The binder covers a patch of cytochrome C biogenesis protein from Bacillaceae where helices, strands and loops meet. Glutamates dot this surface, mixed with aromatic rings, prolines and exposed backbone. The binder is an antibody Fv with a heavy chain (HC) and a light chain (LC).

Target sequence: MEFEFVKVEVLLPEEYIVELRNQLNDIGVLTVGDYDNVVSYSVVKGYWRPLEEANPFNGSKGEISFGTECKMEFKCLMSNIAEVKGLIKRVHPYEEPVINVLPMLS

Starting design: VH: QVQLVQSGAEVKKPGSSVKVSCKASGYKAKLKWIHWVRQAPGQGLEWIGVINAEIDETAYNQKFKGRATITADKSTSTAYMELSSLRSEDTAVYYCARYRQPSSPFGGLVDVWGQGTLVTVSS VL: QIQLTQSPSSLSASVGDRVTITCSASSSVSSIYWYQQKPGKAPKAWIYKTSNLESGVPSRFSGSGSGTDYTLTISSLQPEDFATYYCQQRGLFSVTFGGGTKVEIK

In silico complex, binder last:
Amino acid sequence: MEFEFVKVEVLLPEEYIVELRNQLNDIGVLTVGDYDNVVSYSVVKGYWRPLEEANPFNGSKGEISFGTECKMEFKCLMSNIAEVKGLIKRVHPYEEPVINVLPMLS
Amino acid sequence: QVQLVQSGAEVKKPGSSVKVSCKASGYKAKLKWIHWVRQAPGQGLEWIGVINAEIDETAYNQKFKGRATITADKSTSTAYMELSSLRSEDTAVYYCARYRQPSSPFGGLVDVWGQGTLVTVSS
Amino acid sequence: QIQLTQSPSSLSASVGDRVTITCSASSSVSSIYWYQQKPGKAPKAWIYKTSNLESGVPSRFSGSGSGTDYTLTISSLQPEDFATYYCQQRGLFSVTFGGGTKVEIK
Repeated sequence: MEFEFVKVEVLLPEEYIVELRNQLNDIGVLTVGDYDNVVSYSVVKGYWRPLEEANPFNGSKGEISFGTECKMEFKCLMSNIAEVKGLIKRVHPYEEPVINVLPMLS
Repeated sequence: QVQLVQSGAEVKKPGSSVKVSCKASGYKAKLKWIHWVRQAPGQGLEWIGVINAEIDETAYNQKFKGRATITADKSTSTAYMELSSLRSEDTAVYYCARYRQPSSPFGGLVDVWGQGTLVTVSS
Repeated sequence: QIQLTQSPSSLSASVGDRVTITCSASSSVSSIYWYQQKPGKAPKAWIYKTSNLESGVPSRFSGSGSGTDYTLTISSLQPEDFATYYCQQRGLFSVTFGGGTKVEIK
């Protein structure tokens, strides 16, 4: 099954969303019909527990941690995936950003 | 673990320059975003500027524009901050700081700060 | 450029007191970060993205706010909490610190 479009989801702090949107829009990947800069985002809450092998950075080993982050999402062409991921990795405030790419049926 | 290790304390005369280094060390130590912050004795924290070594872009607090120069050497994982035309009010501890890799699916965030470099400007 | 005004600049309080520190931005921001600093030491990250406690920060600390007005609250002050607290605003290419609030033993 071939897919034309993907949904990209990126986790990042809210204060960086506008600049990342601007950078993505500058390479032409945020156009939907007659509109550009097309993104949405939500505040997500979550839990995690660092395991004994974890290099603990946020939270305590063996204990459930709770936190929040923003999830920024947008649609782009599948052919743009490599360029989009490369840009996000360069500009993102984190060195190893969480980037999910999901094929879209529609 | 990533650490930021800064160069040692310096004593400078007014009108001279100082260049402070900040080396990232540890497993997967890479330069990306490196910020510079200073704190004069008894005073608060003051942001100087930032470099993104991946795209070779800098930005400065307007107060320091024209006097501060931030650079990075990716091959040695070292950032530098140079401050020129030093005055006595530039006496401060200078810190570098960066984001660390996330430790959770939410991209957990803990700043990593260097130990600080005391720069004393006196005649 | 965004300016952050902390209030009060200093306070004296007793162990067990409820303490509130405010951070007001000159224009709306997405979130505020908080640092704790003890004399002779580098600042320590304390609260990230307005309300998330860093690892090892006691649950008596909380952060809240939105828009231009943010707070750090200590529900029951302890001896180890006497320090200077700084708020911070972040962008990709811009960072601003508040002037600090020194919390002292009465």

Every structure and binding outcome here is a computer prediction, not a measurement. Numbering runs sequentially along each chain. Binder residues carry HC or LC, and residues without a prefix belong to the target.

At the outset, HC K32, HC W33 and HC N52 hydrogen-bond to target backbone between K89 and Y94. The long CDR-H3 loop reaches W48, F57 and Y94, while the light chain meets E15 and E69. Each candidate is built on the current lead and compared with it, beginning with this design.

## Candidate 1

HC W33F/R100Y/G108P leaves predicted affinity about the same. HC R100 has no steady partner, whereas the tyrosine rests against P13, Y16, P93 and Y94 and hydrogen-bonds to E15. HC F33 gives up the tryptophan's bonds to the V91 and H92 backbone, and HC P108 only grazes W48. Gains and losses may cancel, and the starting design stays.

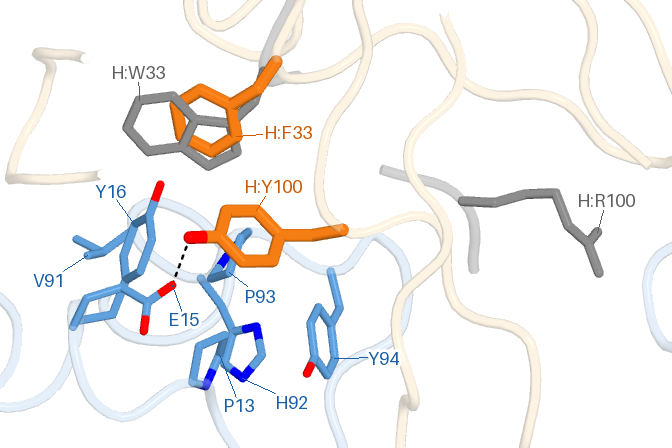
HC W33F/R100Y near Y16, H92 and P93, with old side chains gray, new ones orange and target residues blue. Here and below, any dashes link polar atoms that lie close in one sampled model; the description keeps to bonds found in a majority of the models.

## Candidate 2

With LC S31K, computed binding goes down. The serine hydrogen-bonds to E15. Lysine might seem a natural partner for glutamate, but it may be too long for this spot. The variant cannot be placed reliably, so its contacts are unknown.

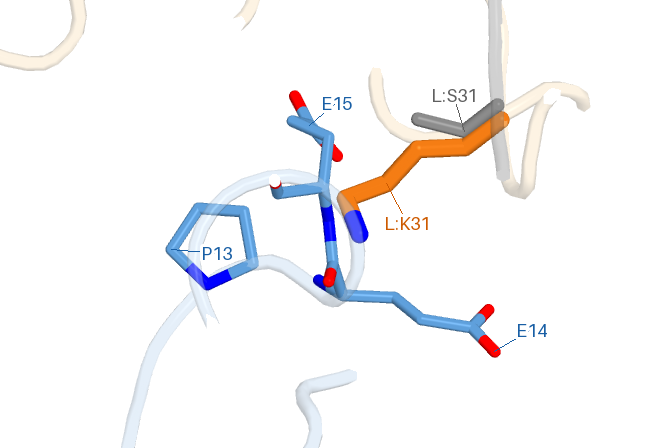
LC S31K laid onto the current lead's pose, beside P13, E14 and E15.

## Candidate 3

HC F106K with LC S30H/G91F has lower predicted affinity. HC F106 lies across the strand surface around G46 and W48, LC S30 touches E14 and E15, and LC G91 skims Y16. Trading a flat ring for a flexible, charged chain plausibly costs packing, though no dependable structure emerges and any of the mutations could contribute.

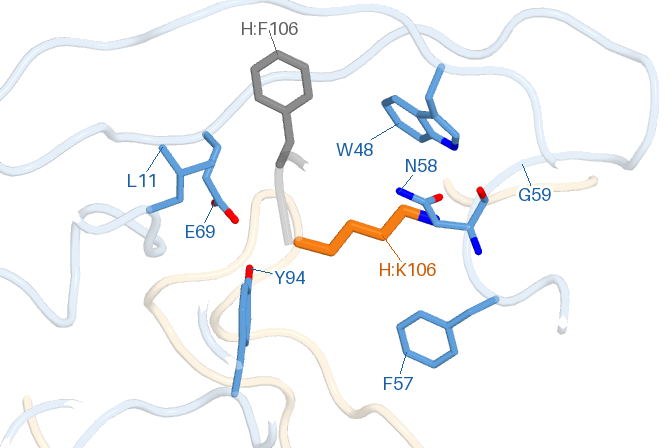
HC F106K overlaid on the current lead's pose, near L11, W48 and E69.

## Candidate 4

Predicted affinity is lower for HC W33L/I55Q. In the current lead, HC W33 covers P93 and bonds to nearby backbone, while HC I55 leans on R90. The new arrangement is uncertain, but losing an aromatic ring and making the other position polar could loosen this patch.

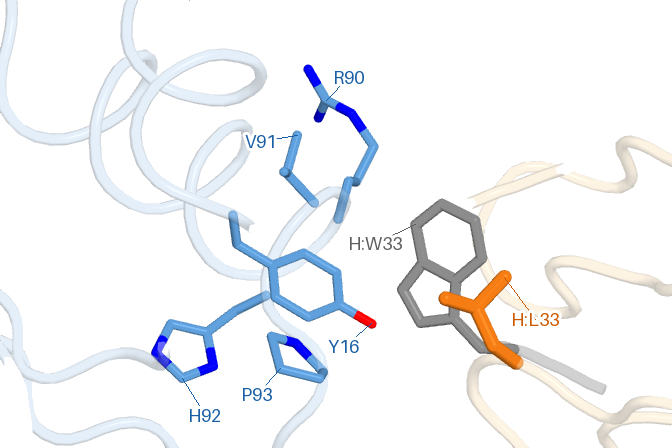
HC W33L with Y16 and the stretch from R90 to P93.

## Candidate 5

On its own, HC W33F leaves computed binding essentially unchanged and is not kept. Phenylalanine preserves the contact with P93 but cannot hydrogen-bond to the V91 and H92 backbone. This suggests that a ring against the proline matters more here than those bonds do.

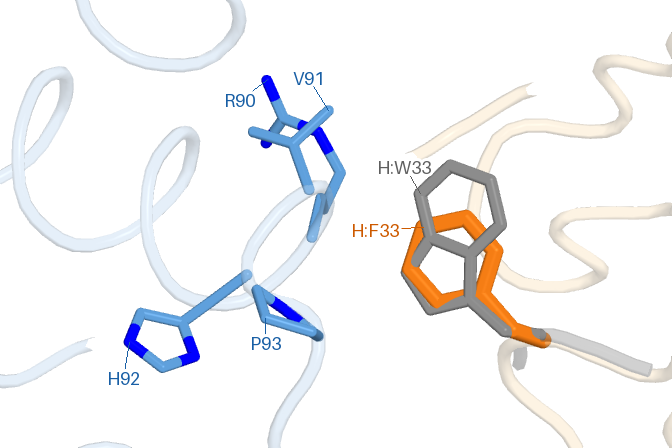
HC W33F beside V91, H92 and P93.

## Candidate 6

LC S30R/Y48M makes no clear difference to predicted affinity, so the current lead stands. The arginine keeps the serine's contacts and adds a salt bridge to E14. Meanwhile, methionine drops the LC Y48 hydrogen bond to N58, and LC S31 loses its bond to E15. It looks like an even trade.

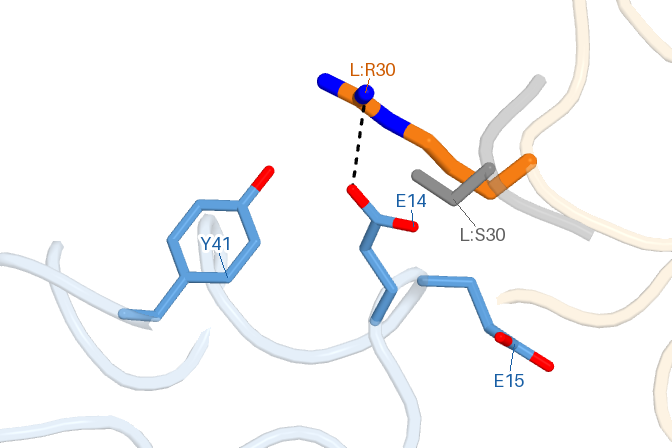
LC S30R near E14, E15 and Y41.

## Candidate 7

Computed binding goes down for HC P105I with LC K49V/N52S. HC P105 and LC N52 make only glancing contact, but LC K49 forms a salt bridge with E69 and bonds to the T68 backbone. Valine can do neither, and removing the proline may also reshape CDR-H3. Without a trustworthy pose, both explanations remain open.

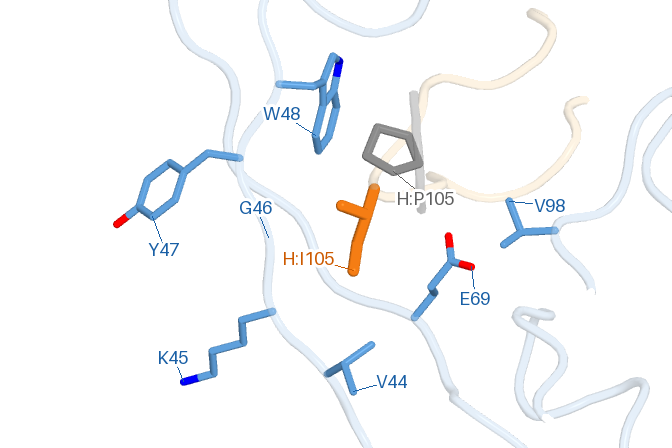
HC P105I near the V44 to W48 stretch, E69 and V98.

## Candidate 8

Combining HC W33F/S103L with LC Y33M gives lower predicted affinity. HC S103 normally touches F57 and bonds to the N58 backbone, and LC Y33 bonds to E15. The new contacts are unresolved. Since HC W33F is neutral alone, suspicion falls on the two swaps from a hydroxyl-bearing side chain to a nonpolar one.

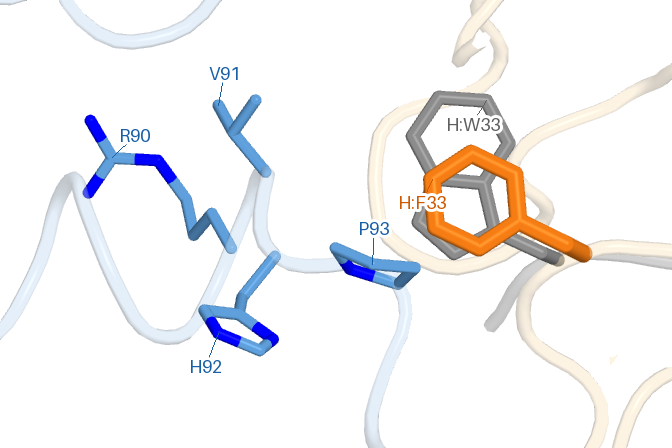
HC W33F with R90, V91, H92 and P93.

## Candidate 9

When HC K32E joins LC K49H, computed binding goes down. HC K32 donates hydrogen bonds to the backbone of K89, H92 and Y94, whose carbonyl oxygens would tend to repel glutamate. Histidine, shorter and mostly neutral, is unlikely to replace the LC K49 bridge to E69. Either loss could matter, and the modelled complex is too uncertain to tell.

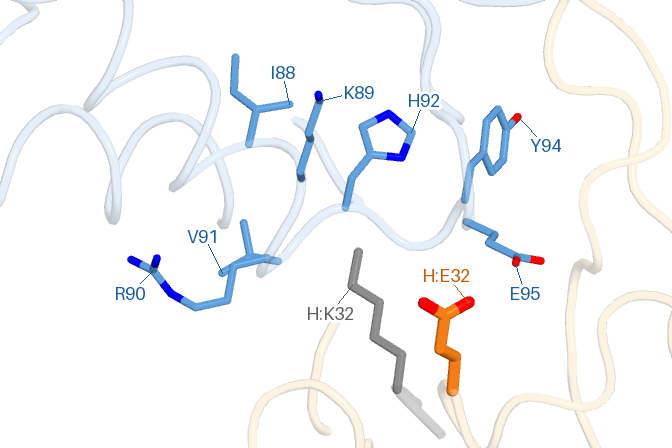
HC K32E among K89, H92, Y94 and E95.

## Candidate 10

The single mutation HC N52Q lowers predicted affinity. Asparagine hydrogen-bonds to the R90 backbone, and glutamine offers the same amide one carbon farther out. Its placement is unclear, but the result suggests that reach matters as much as chemistry here.

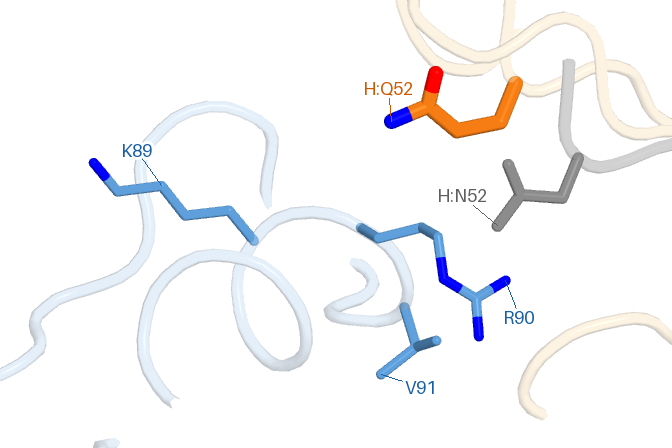
HC N52Q next to K89, R90 and V91.

## Candidate 11

With LC S30R alone, computed binding goes down. The serine sits against E14 and E15, and this time the arginine has no well-defined position. The contacts do not explain why it is tolerated alongside LC Y48M but not alone, which casts doubt on the apparent even trade in candidate 6.

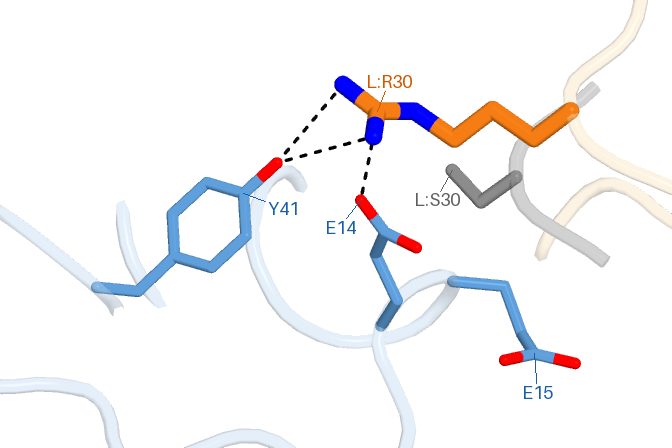
LC S30R with E14, E15 and Y41.

## Candidate 12

HC K32N/S104F with LC G91L comes out lower in predicted affinity. Asparagine is probably too short for the backbone bonds of HC K32. The other mutations add bulk where HC S104 meets W48 and LC G91 approaches Y16. No reliable structure separates these possible costs.

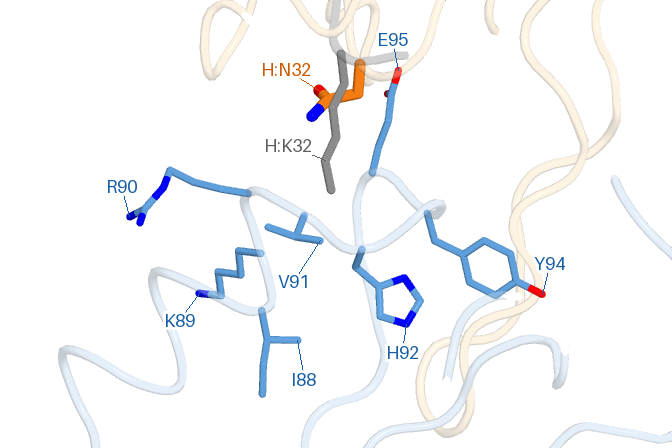
HC K32N placed on the current lead's pose, near K89, H92 and Y94.

## Candidate 13

For LC S30W/G91I, predicted affinity is lower. Two small residues facing E14, E15 and Y16 become large and hydrophobic. Crowding against this partly acidic helix is a reasonable guess, although the new geometry is unsettled.

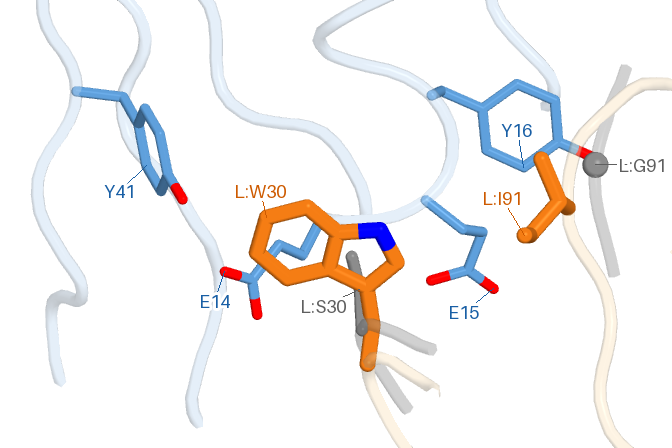
LC S30W/G91I beside E14, E15 and Y16.

## Candidate 14

With HC R100Y alone, computed binding goes up. Where arginine has no lasting contact, tyrosine nestles among P13, Y16, P93 and Y94, a cluster of rings that should suit an aromatic side chain. Elsewhere, HC S103 gains a backbone-to-backbone bond with N58, and LC L92 reaches V91.

This becomes the current lead. The same tyrosine brings no net gain in candidate 1, so HC G108P, alone or together with HC W33F, probably offsets it there.

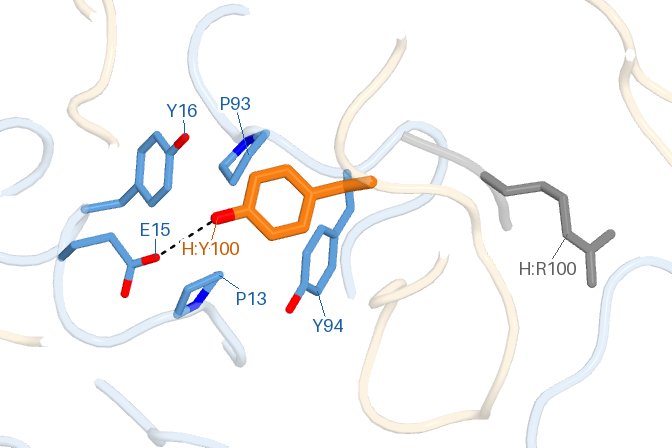
HC R100Y among P13, Y16, P93 and Y94, with the old binder laid onto the new pose.

## Candidate 15

HC N52Y/S103E with LC G91L sends computed binding sharply down. In the current lead, these positions hydrogen-bond to R90, N58 and Y16, respectively. All three replacements are larger and may disrupt those close approaches, but the variant has no credible pose to confirm it.

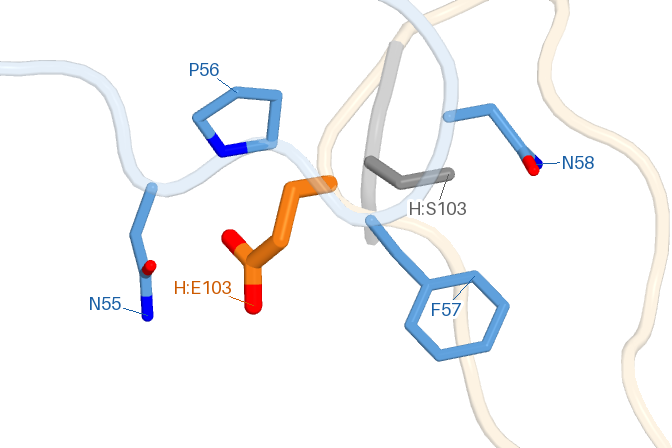
HC S103E by the loop from N55 to N58.

## Candidate 16

Predicted affinity is much higher with HC E57K/S103G. HC E57 has no stable partner, while lysine reverses the charge and forms a salt bridge with E19. Glycine gives up the serine's contacts with F57 and N58 and merely brushes P56. In addition, HC W33 gains contact with Y16, and HC E54 with R90.

Charge matching is an appealing explanation, but glycine may also let CDR-H3 settle differently, and neither mutation is tested alone. Both carry forward.

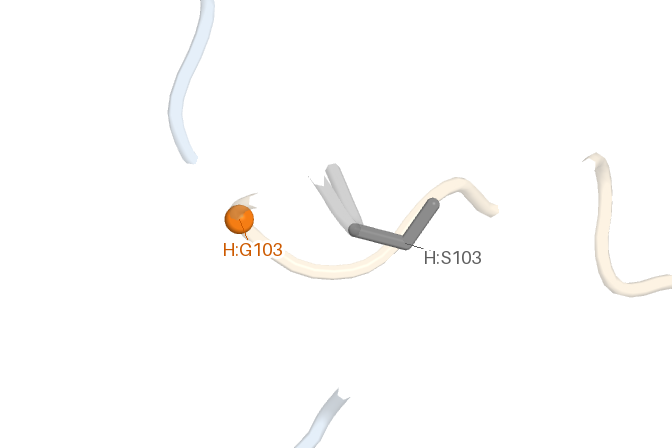
HC S103G, with the old binder laid onto the new pose and no target residue close enough to draw.

## Candidate 17

HC K28N/K57R/P102I raises predicted affinity. Arginine keeps the salt bridge to E19, which HC W33 now also touches. Yet HC N28 loses the lysine's bridge to E96, and HC I102 trades the proline's contact with N58 for faint ones with P56, Y94 and E95. The contacts do not readily explain the gain. All three mutations enter the current lead.

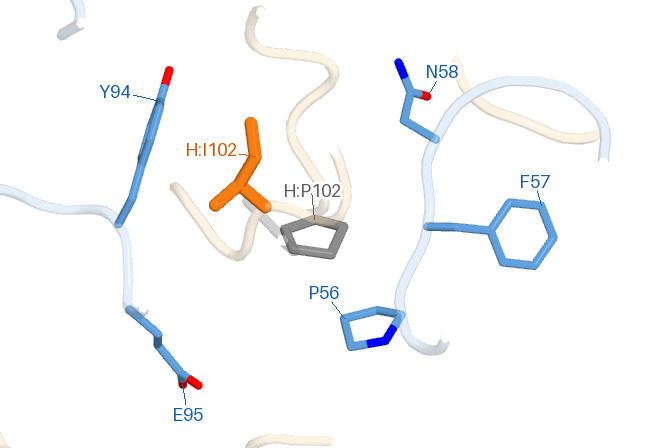
HC P102I near P56, N58, Y94 and E95.

## Candidate 18

HC K32E/N52L with LC R90Q has far lower predicted affinity. Neither heavy-chain replacement can donate the side-chain hydrogen bonds that HC K32 and HC N52 make to target backbone, whereas LC R90 only skims E15. The heavy-chain pair is the likelier cause, though the new interface cannot be modelled with confidence.

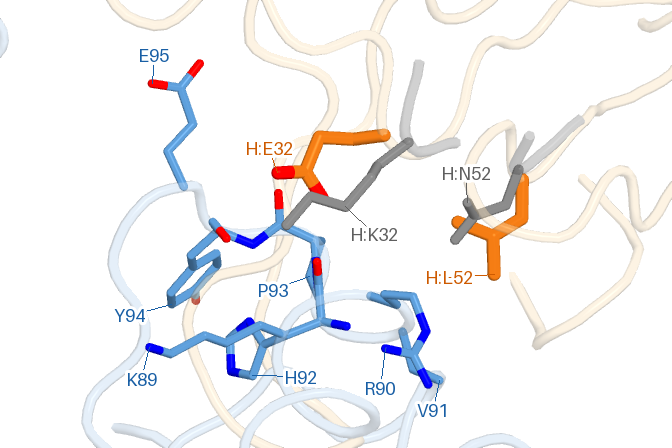
HC K32E/N52L set onto the current lead's pose, along K89 to E95.

## The resulting design

Candidate 17 is the best overall, with much higher predicted affinity than the start and a confidently modelled interface. It carries HC K28N/E57R/R100Y/P102I/S103G and an unchanged light chain.

Final sequence: VH: QVQLVQSGAEVKKPGSSVKVSCKASGYNAKLKWIHWVRQAPGQGLEWIGVINAEIDRTAYNQKFKGRATITADKSTSTAYMELSSLRSEDTAVYYCARYYQIGSPFGGLVDVWGQGTLVTVSS VL: QIQLTQSPSSLSASVGDRVTITCSASSSVSSIYWYQQKPGKAPKAWIYKTSNLESGVPSRFSGSGSGTDYTLTISSLQPEDFATYYCQQRGLFSVTFGGGTKVEIK

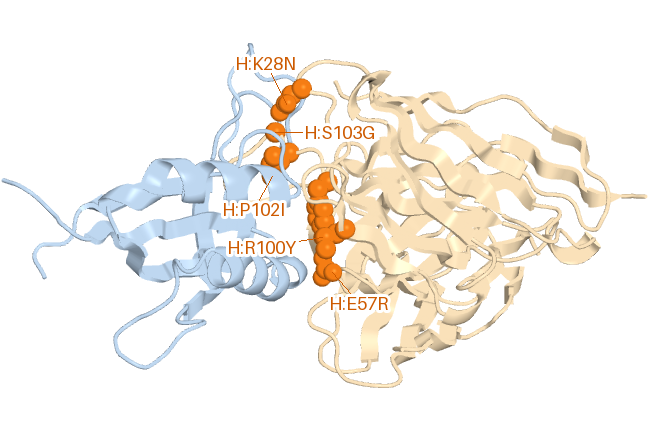
The whole final complex, with the target pale blue, the binder pale orange and side chains that differ from the start as orange spheres.

## What this target wants

The predictions favor aromatic rings against the target's prolines and aromatics. Tyrosine at HC 100 is the clearest case, HC 33 accepts tryptophan or phenylalanine over P93, and HC F106 covers W48.

They also favor hydrogen-bond donors of suitable length, HC K32 and HC N52, for the backbone from K89 to Y94. Positive residues meet particular glutamates: lysine or arginine at HC 57 for E19, HC R98 for E95, and LC K49 for E69. The predicted gain at HC 57 is shared with glycine at HC 103.

Positive charge is no general recipe, however, since LC S30R and LC S31K each lower predicted affinity alone. The predictions also discourage lengthening HC N52 and, on evidence from combined mutations only, replacing HC K32 or LC K49 or adding bulk at LC G91.